Q: The target is the putative Se/S carrier protein-like domain-containing protein from Clostridiaceae.

Target sequence: MKNEEFYVIAFESTHHAIQTEKDLRTRFKIETIPTPREISASCGLSIKFSKDLFTDVTDLLKKDEKKYNVFRVEWVGGQRQITKVT

Starting minibinder sequence: SSELEEIIRALRRIIRKYYRELRRLSRRLRRLFREARRNPERRAELMEEIRGLIMEYRDVMDALEILEKDLEALEKAAKNS

Structure prediction before any mutation:
């Protein structure tokens, strides 16, 4: 899946990250990943999901009152590029 | 078990997974370095793959450092509750 675009949810709390993963995995295909080093976050655990799920996942996350950020991850010229979308 | 204990168990599982990932990446890196040494005509291709794996390795190491500290804090909180 080289060059495939995907999204990452980053958190400031490991407790929040794990609770969010538990909620999302019942509804969507998601994966926990190590937080990419380009992302400045307090938590080393992030949630990866495919671009096809962007609207559905972000709509659910908007109900969450705790702080999170969503990033787009893509490969441009062999370099990992990460763009904040929240 | 309590909500906090469930989170601690999940975190421990993730940390174990990441240590296994480090070992897998290390083995893969060693194999690729050997292949690059034995096959100079493929060195540029193989070094590009090696660079990507090193990036993954560093992500896992950075995450583990943070997660280990988080686990320690959560375990302390659970003991005090």
């Amino acid at each position: 899946m080289k060059n495939e675009e995907f999204y990452v949810i980053a958190f400031e709390s490991t407790h929040h990250a794990i609770q969010t993963e538990k909620d999302l995995r019942t509804r969507f295909k998601i994966e926990t990943i190590p937080t990419p080093r380009e992302i400045s976050a307090s938590c080393g655990l992030s949630i990866k999901f495919s671009k096809d799920l962007f609207t559905d996942v972000t709509d659910l996350l908007k109900k969450d009152e705790k702080k999170y950020n969503v990033f787009r991850v893509e490969w441009v010229g062999g370099q990992r590029q990460i763009t904040k979308v929240t | 078990s309590s909500e906090l204990e469930e989170i601690i168990r999940a975190l421990r599982r993730i940390i174990r997974k990441y240590y296994r990932e480090l070992r897998r990446l290390s083995r893969r890196l060693r194999r690729l370095f050997r292949e690059a040494r034995r096959n100079p005509e493929r060195r540029a291709e193989l070094m590009e793959e090696i660079r990507g794996l090193i990036m993954e390795y560093r992500d896992v190491m950075d995450a583990l450092e943070i997660l280990e500290k988080d686990l320690e804090a959560l375990e302390k909180a659970a003991k005090n509750s």

A: All structures and binding effects discussed here are computed, not measured.

Q: What does phenylalanine in place of Ala10, in the binder's first helix, do?

A: The design ranks level with the start, which remains the running best. Alanine rests against the target's Ile18, and the ring also reaches target Leu45. Binder Glu3 loses its hydrogen bond to target Gln19.

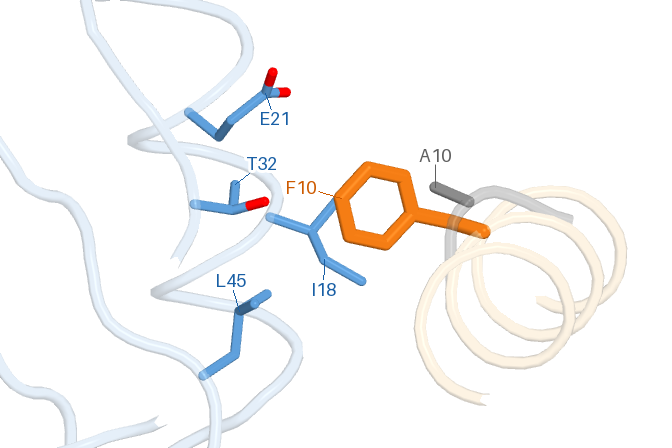
Phenylalanine in place of binder Ala10 near target Ile18, Glu21, Thr32 and Leu45, with the old side chain gray, the new one orange and target residues blue. Each close-up shows one of several predicted models, with close polar atoms joined by dashes; the text counts only contacts that most of the models share.

Q: And valine in place of Leu67, in the binder's second helix?

A: Computed binding holds steady, so leucine stays. Both side chains lie against the target's Gly44, whose backbone gains a hydrogen bond from binder Tyr18.

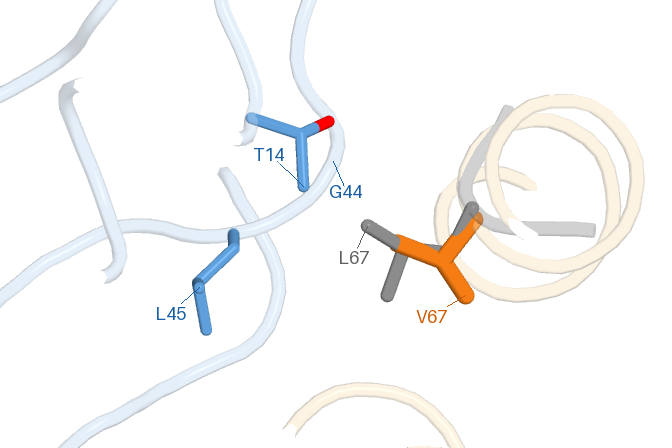
Valine in place of binder Leu67, with target Thr14, Gly44 and Leu45.

Q: What about isoleucine in place of Met55, in the same helix?

A: It is predicted to strengthen binding greatly, and this design becomes the running best. Methionine leans on the target's Arg80, while isoleucine meets both Arg80 and Trp75. Binder Glu56 also gains contact with Trp75, binder Glu48 with target Gly77, and binder Tyr18 with target Ile33. Binder Arg51 loses its hydrogen bond to the backbone of target Gly78, and binder Ile66 leaves target Cys43. A compact, branched hydrophobic side chain probably seats against the tryptophan better than flexible methionine.

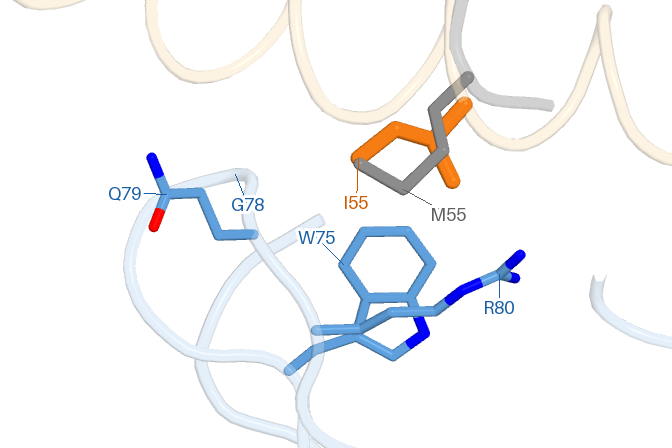
Isoleucine in place of binder Met55, with target Trp75, Gly78, Gln79 and Arg80.

Q: With Ile55 carried forward, how does phenylalanine in place of binder Ile66 fare?

A: It ranks about the same and is not kept. The ring sits against the target's Ser42 and Gly44, which isoleucine only grazes. However, binder Glu6 loses its salt bridge to target Lys22, and binder Lys17 its hydrogen bonds to target Thr32, perhaps offsetting the closer fit.

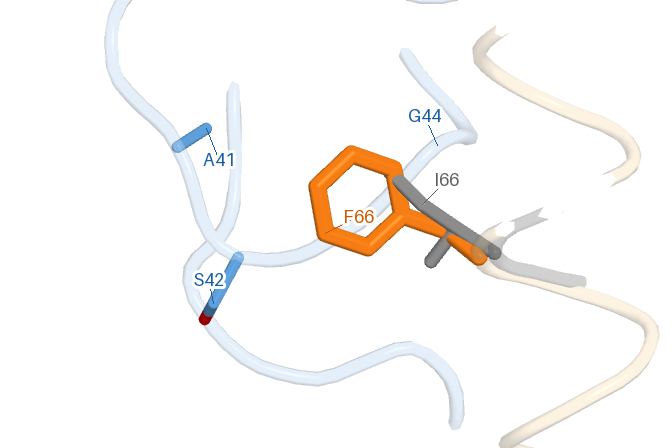
Phenylalanine in place of binder Ile66, with target Ala41, Ser42 and Gly44.

Q: Suppose the binder has glycine in place of Asp62 and serine in place of Ala63?

A: Expected affinity hardly moves, and neither swap is kept. Glycine gives up the salt bridge to the target's Arg37. Serine retains alanine's contacts with target Pro34 and Gly44 and adds a hydrogen bond to the Gly44 backbone, while binder Lys17 lets go of target Thr32. Gains and losses may cancel.

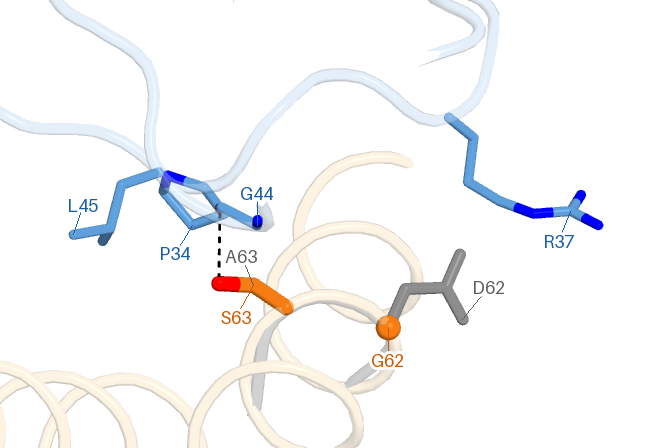
Glycine in place of binder Asp62 and serine in place of Ala63, with target Pro34, Arg37, Gly44 and Leu45.

Q: What about glutamine in place of Glu3, at the start of the binder's first helix?

A: Computed binding is essentially unchanged, so glutamate stays. Its hydrogen bond to the target's Gln19 disappears with nothing to replace it, suggesting that the bond contributes little.

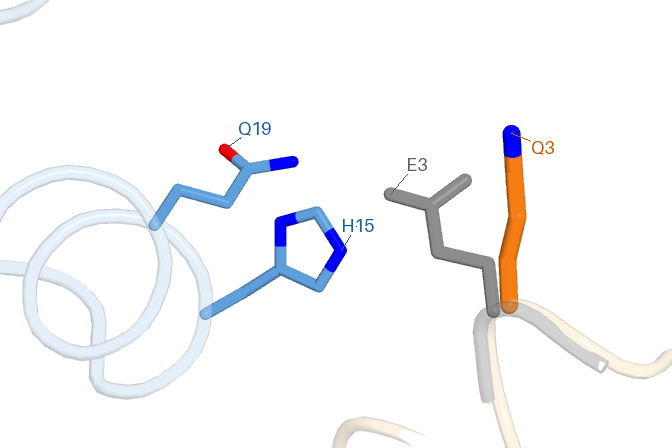
Glutamine in place of binder Glu3, with target His15 and Gln19.

Q: How about phenylalanine in place of binder Ile55, together with valine in place of Ile66?

A: The pair is expected to reduce affinity sharply and is dropped. Phenylalanine still meets the target's Trp75 and Arg80, and valine skims target Ser42 and Gly44 as isoleucine does. But binder Glu48 and Glu56 lose contact with target Gly77 and Trp75, and binder Lys17 loses a hydrogen bond to target Thr32. The bulky ring may push the surfaces apart, though valine's share cannot be separated out.

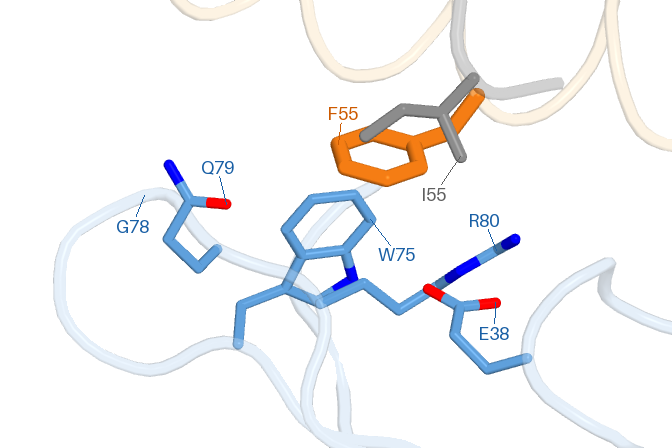
Phenylalanine in place of binder Ile55, with target Glu38, Trp75, Gly78, Gln79 and Arg80.

Q: And histidine in place of binder Glu3?

A: The design ranks alongside the running best without replacing it. Histidine trades the hydrogen bond to the target's Gln19 for one to target His15, and lies against that ring too, apparently an even exchange.

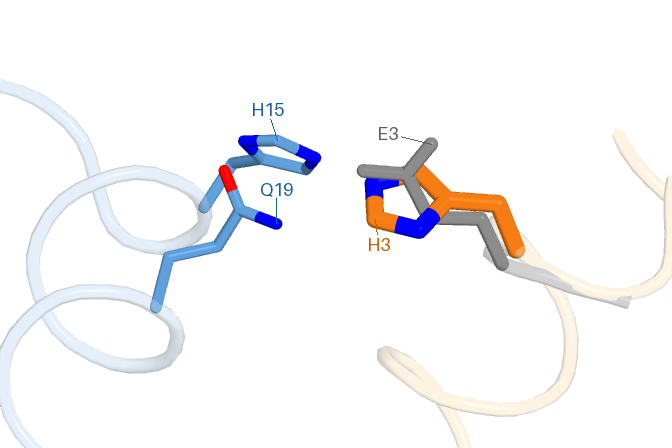
Histidine in place of binder Glu3, with target His15 and Gln19.

Q: What happens with alanine in place of Lys79, near the end of the binder's second helix?

A: No real change in binding is predicted, and lysine stays. Neither side chain makes lasting contact with the target.

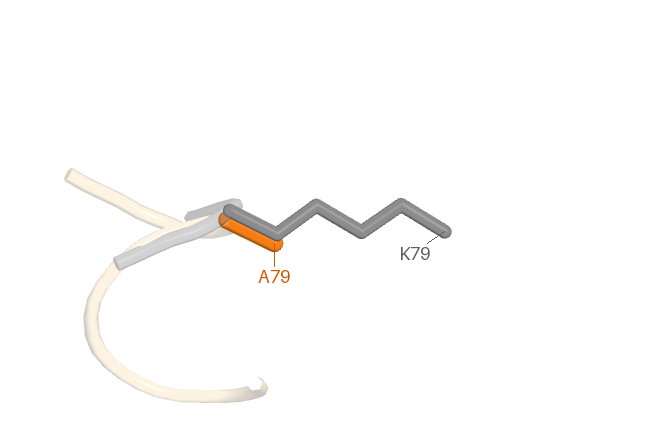
Alanine in place of binder Lys79, with no target residue close enough to draw.

Q: What about aspartate in place of Glu48, earlier in that helix?

A: Computed binding stays level, so the swap is set aside. The shorter side chain preserves both the negative charge and the contact with the target's Gly77.

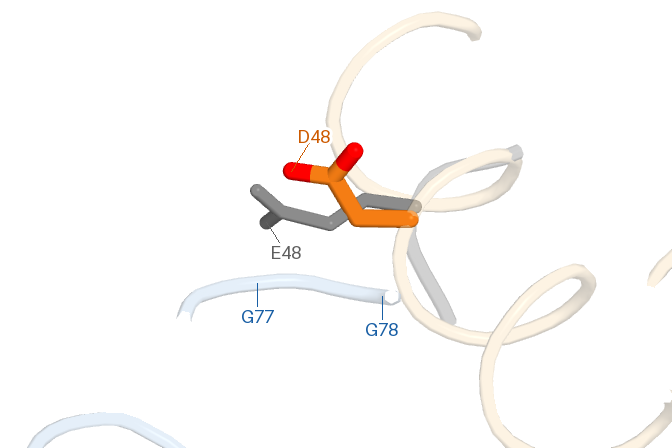
Aspartate in place of binder Glu48, with target Gly77 and Gly78.

Q: And alanine in place of binder Glu48?

A: It ranks about the same and is not adopted. Alanine only brushes the target's Gly77 and Gly78, and binder Ile55 slips off target Arg80. Neither glutamate's charge nor its reach seems necessary.

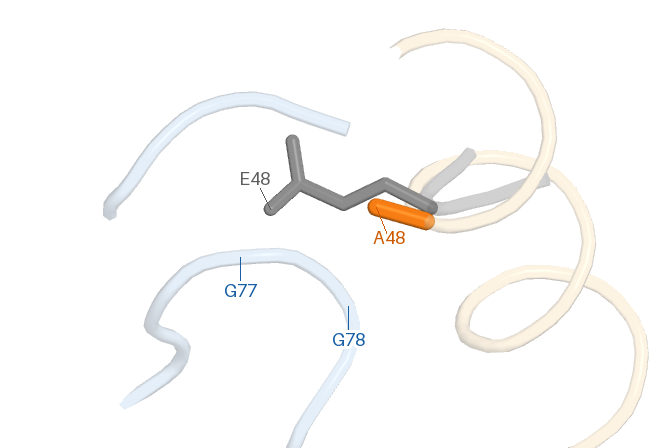
Alanine in place of binder Glu48, with target Gly77 and Gly78.

Q: What if the binder takes methionine in place of Glu35 and glutamine in place of Glu56?

A: Affinity is expected to stay much as it is, and both glutamates remain. Position 35, in the first helix, has no settled target contact either way. Glutamine lies against the target's Trp75 as glutamate does, so that contact probably depends more on shape than charge.

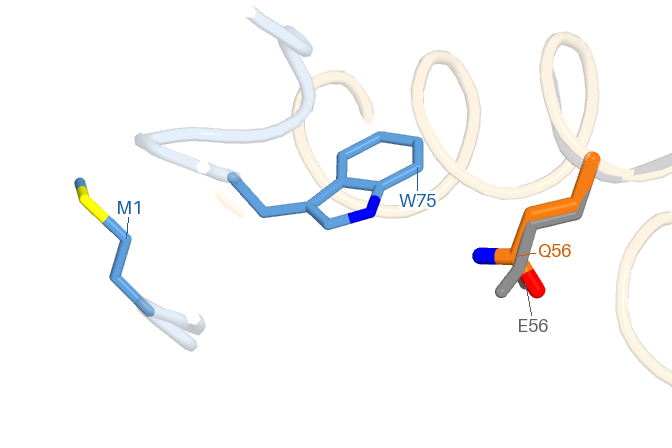
Glutamine in place of binder Glu56, with target Met1 and Trp75.

Q: How does leucine in place of binder Glu48 do?

A: The ranking hardly shifts, so leucine is not kept. It leaves the target's Gly77 for target Met1, while binder Ile55 loses touch with target Arg80. This hydrophobic pairing brings no evident net gain.

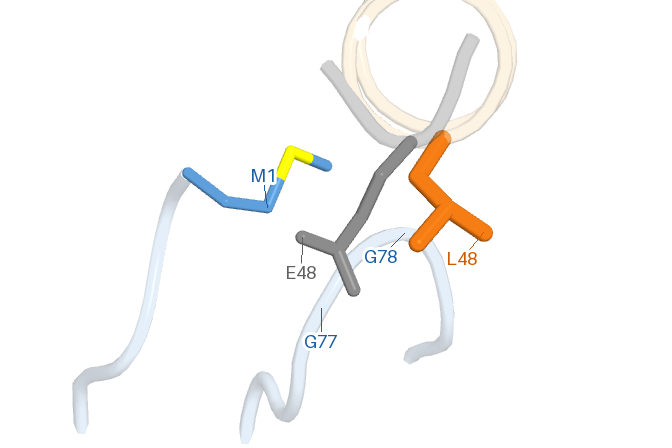
Leucine in place of binder Glu48, with target Met1, Gly77 and Gly78.

Q: What about asparagine in place of Gly52, in the binder's second helix?

A: Computed binding goes down steeply, and glycine stays. Glycine just grazes the target's Trp75 and Gly78, whereas asparagine presses against target Met1 and Trp75. Binder Tyr18, Glu48 and Glu56 lose their respective contacts with target Ile33, Gly77 and Trp75. The added side chain probably acts as a wedge where glycine allows a close approach.

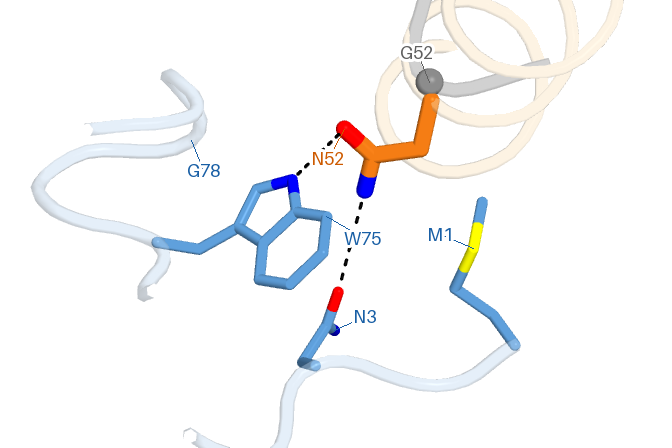
Asparagine in place of binder Gly52, with target Met1, Asn3, Trp75 and Gly78.

Q: And lysine in place of binder Glu3, with phenylalanine in place of Leu67?

A: Together they are predicted to weaken binding, and both are dropped. Lysine loses the hydrogen bond to the target's Gln19. Phenylalanine sits firmly against target Gly44 and Leu45, which leucine only skims in the running best. Despite some new contacts elsewhere, binder Lys17 loses its hydrogen bond to the backbone of target Thr32, and binder Tyr18 leaves target Ile33. Since glutamine at position 3 also loses the Gln19 bond without penalty, crowding by the ring is plausible, but lysine's positive charge could matter too.

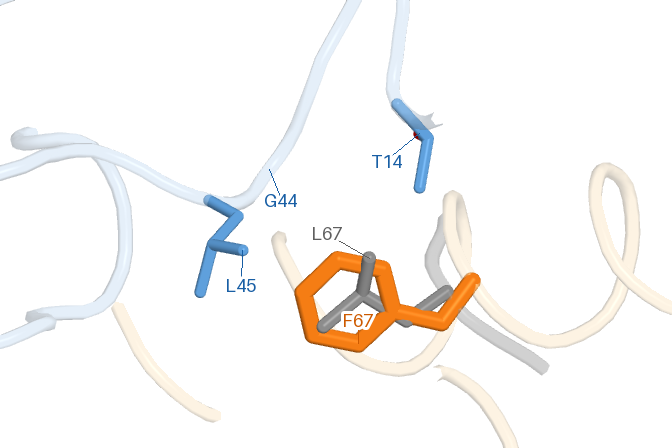
Phenylalanine in place of binder Leu67, with target Thr14, Gly44 and Leu45.

Q: What about aspartate in place of Glu3 and glutamate in place of Tyr18, both in the binder's first helix?

A: The design ranks on a par with the running best, which stands. Aspartate is only marginally in reach of the target's His15 and Gln19. Glutamate keeps tyrosine's contact with target Pro34 but loses both the packing and the backbone hydrogen bond at target Ile33. Binder Ile66 settles against target Gly44, yet the contacts do not clearly explain why the losses cost so little.

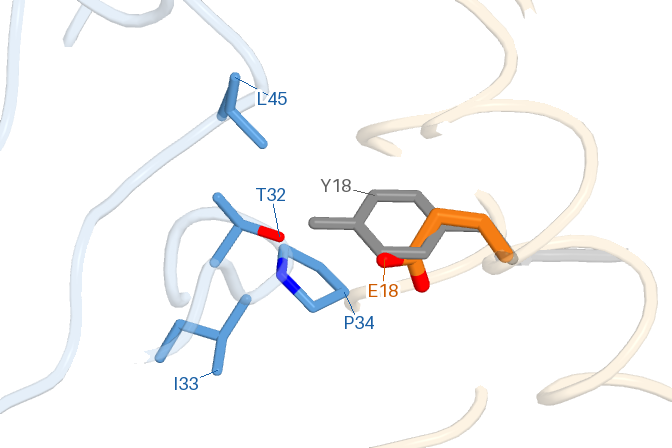
Glutamate in place of binder Tyr18, with target Thr32, Ile33, Pro34 and Leu45.

Q: How does alanine in place of binder Leu67 fare?

A: Predicted binding is about the same, so leucine stays. Its light contacts with the target's Thr14, Gly44 and Leu45 vanish, while binder Ile14 gains contact with target Ile18. A large side chain seems unnecessary here.

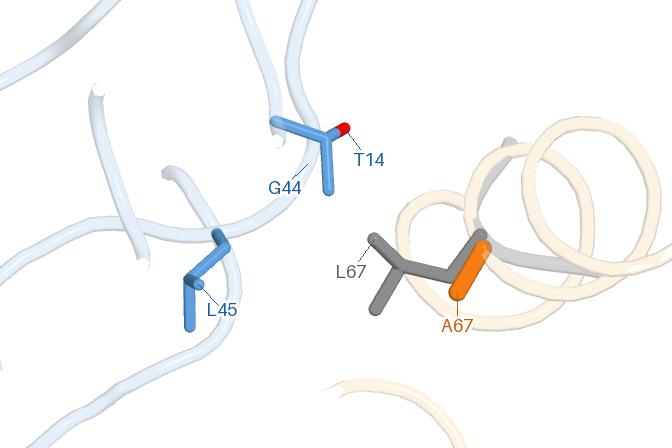
Alanine in place of binder Leu67, with target Thr14, Gly44 and Leu45.

Q: And valine in place of binder Arg13, with glutamine in place of Arg51?

A: Computed binding goes neither up nor down appreciably, and both arginines stay. Valine removes a positive charge close to the target's Arg25 but makes no stable contact. Arg51 brushes target Gly77 and Gly78, and glutamine is just as loosely placed by Gly78 and Gln79. Easing the repulsion brings no visible benefit in this pairing.

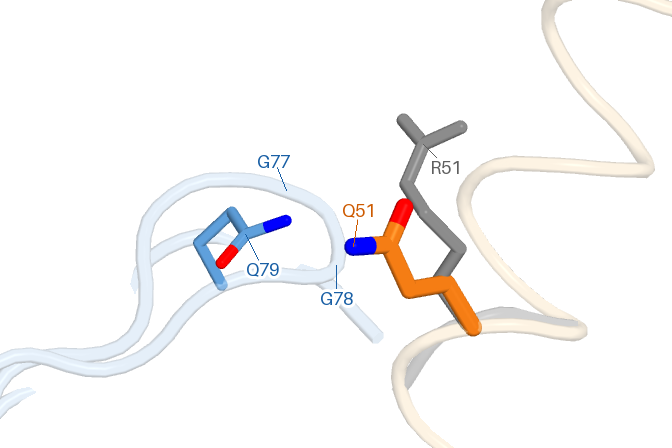
Glutamine in place of binder Arg51, with target Gly77, Gly78 and Gln79.

Q: What about phenylalanine in place of binder Tyr18, with proline in place of Glu48?

A: This design ranks higher and becomes the running best. Phenylalanine gives up the hydrogen bond to the backbone of the target's Ile33, keeps the contacts with Ile33 and Pro34, and adds target Thr32. Proline lies against target Gly77, as glutamate does. The nonpolar ring may fit this strand better, or rigid proline may steady the local backbone, but neither swap is seen alone.

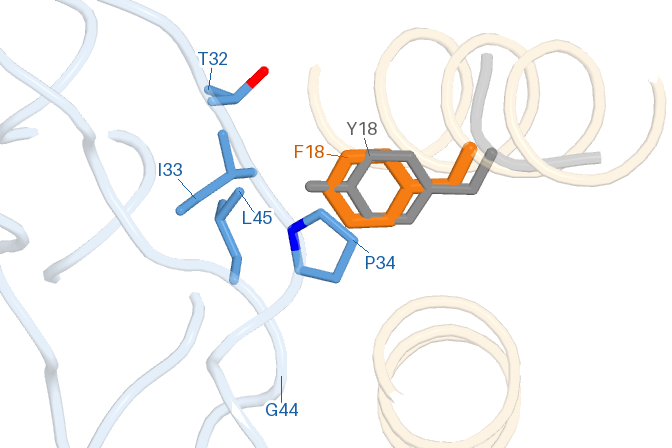
Phenylalanine in place of binder Tyr18, with target Thr32, Ile33, Pro34, Gly44 and Leu45.

Q: Which design is best overall?

A: The one carrying Phe18, Pro48 and Ile55. It ranks far higher than the start, and its interface is predicted with confidence.

Final sequence: SSELEEIIRALRRIIRKFYRELRRLSRRLRRLFREARRNPERRAELMPEIRGLIIEYRDVMDALEILEKDLEALEKAAKNS

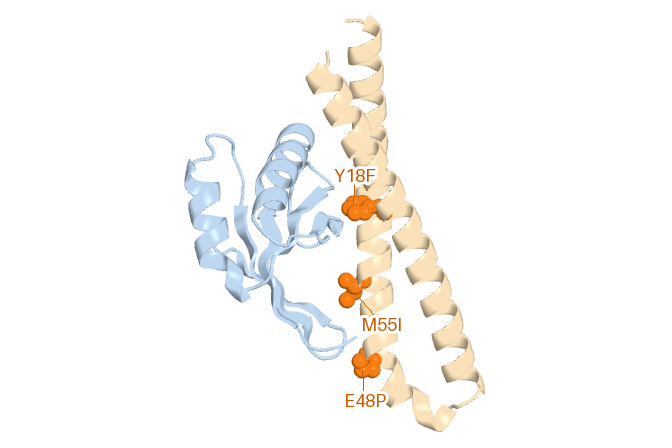
The whole final complex, with the target pale blue, the binder pale orange and side chains that differ from the start as orange spheres.

Q: What does this target want from a binder?

A: The predictions most clearly favor a close fit around the target's Trp75, with compact, hydrophobic isoleucine at binder position 55 and glycine at 52. They also favor the combination of Phe18, against target Thr32 to Pro34, and Pro48, against target Gly77.

In the modelled interface, binder Ile7, Ala10, Leu11 and Ile14 supply nonpolar side chains to the target's Thr14, His15, Ile18 and Leu45, while binder Val60 and Ala63 cover target Pro34. Binder Glu6, Asp59 and Asp62 form salt bridges with target Lys22, Arg80 and Arg37, respectively, and binder Lys17 and Asp70 hydrogen-bond to target Thr32 and Thr14. Most of these are never varied, so their individual worth is uncertain.

Binder positions 3 and 48 tolerate varied side chains, and 67 accepts smaller ones. The predictions argue against asparagine at 52, Phe55 combined with Val66, and Lys3 combined with Phe67. Added bulk that makes local contacts while displacing others appears to be the thing to avoid.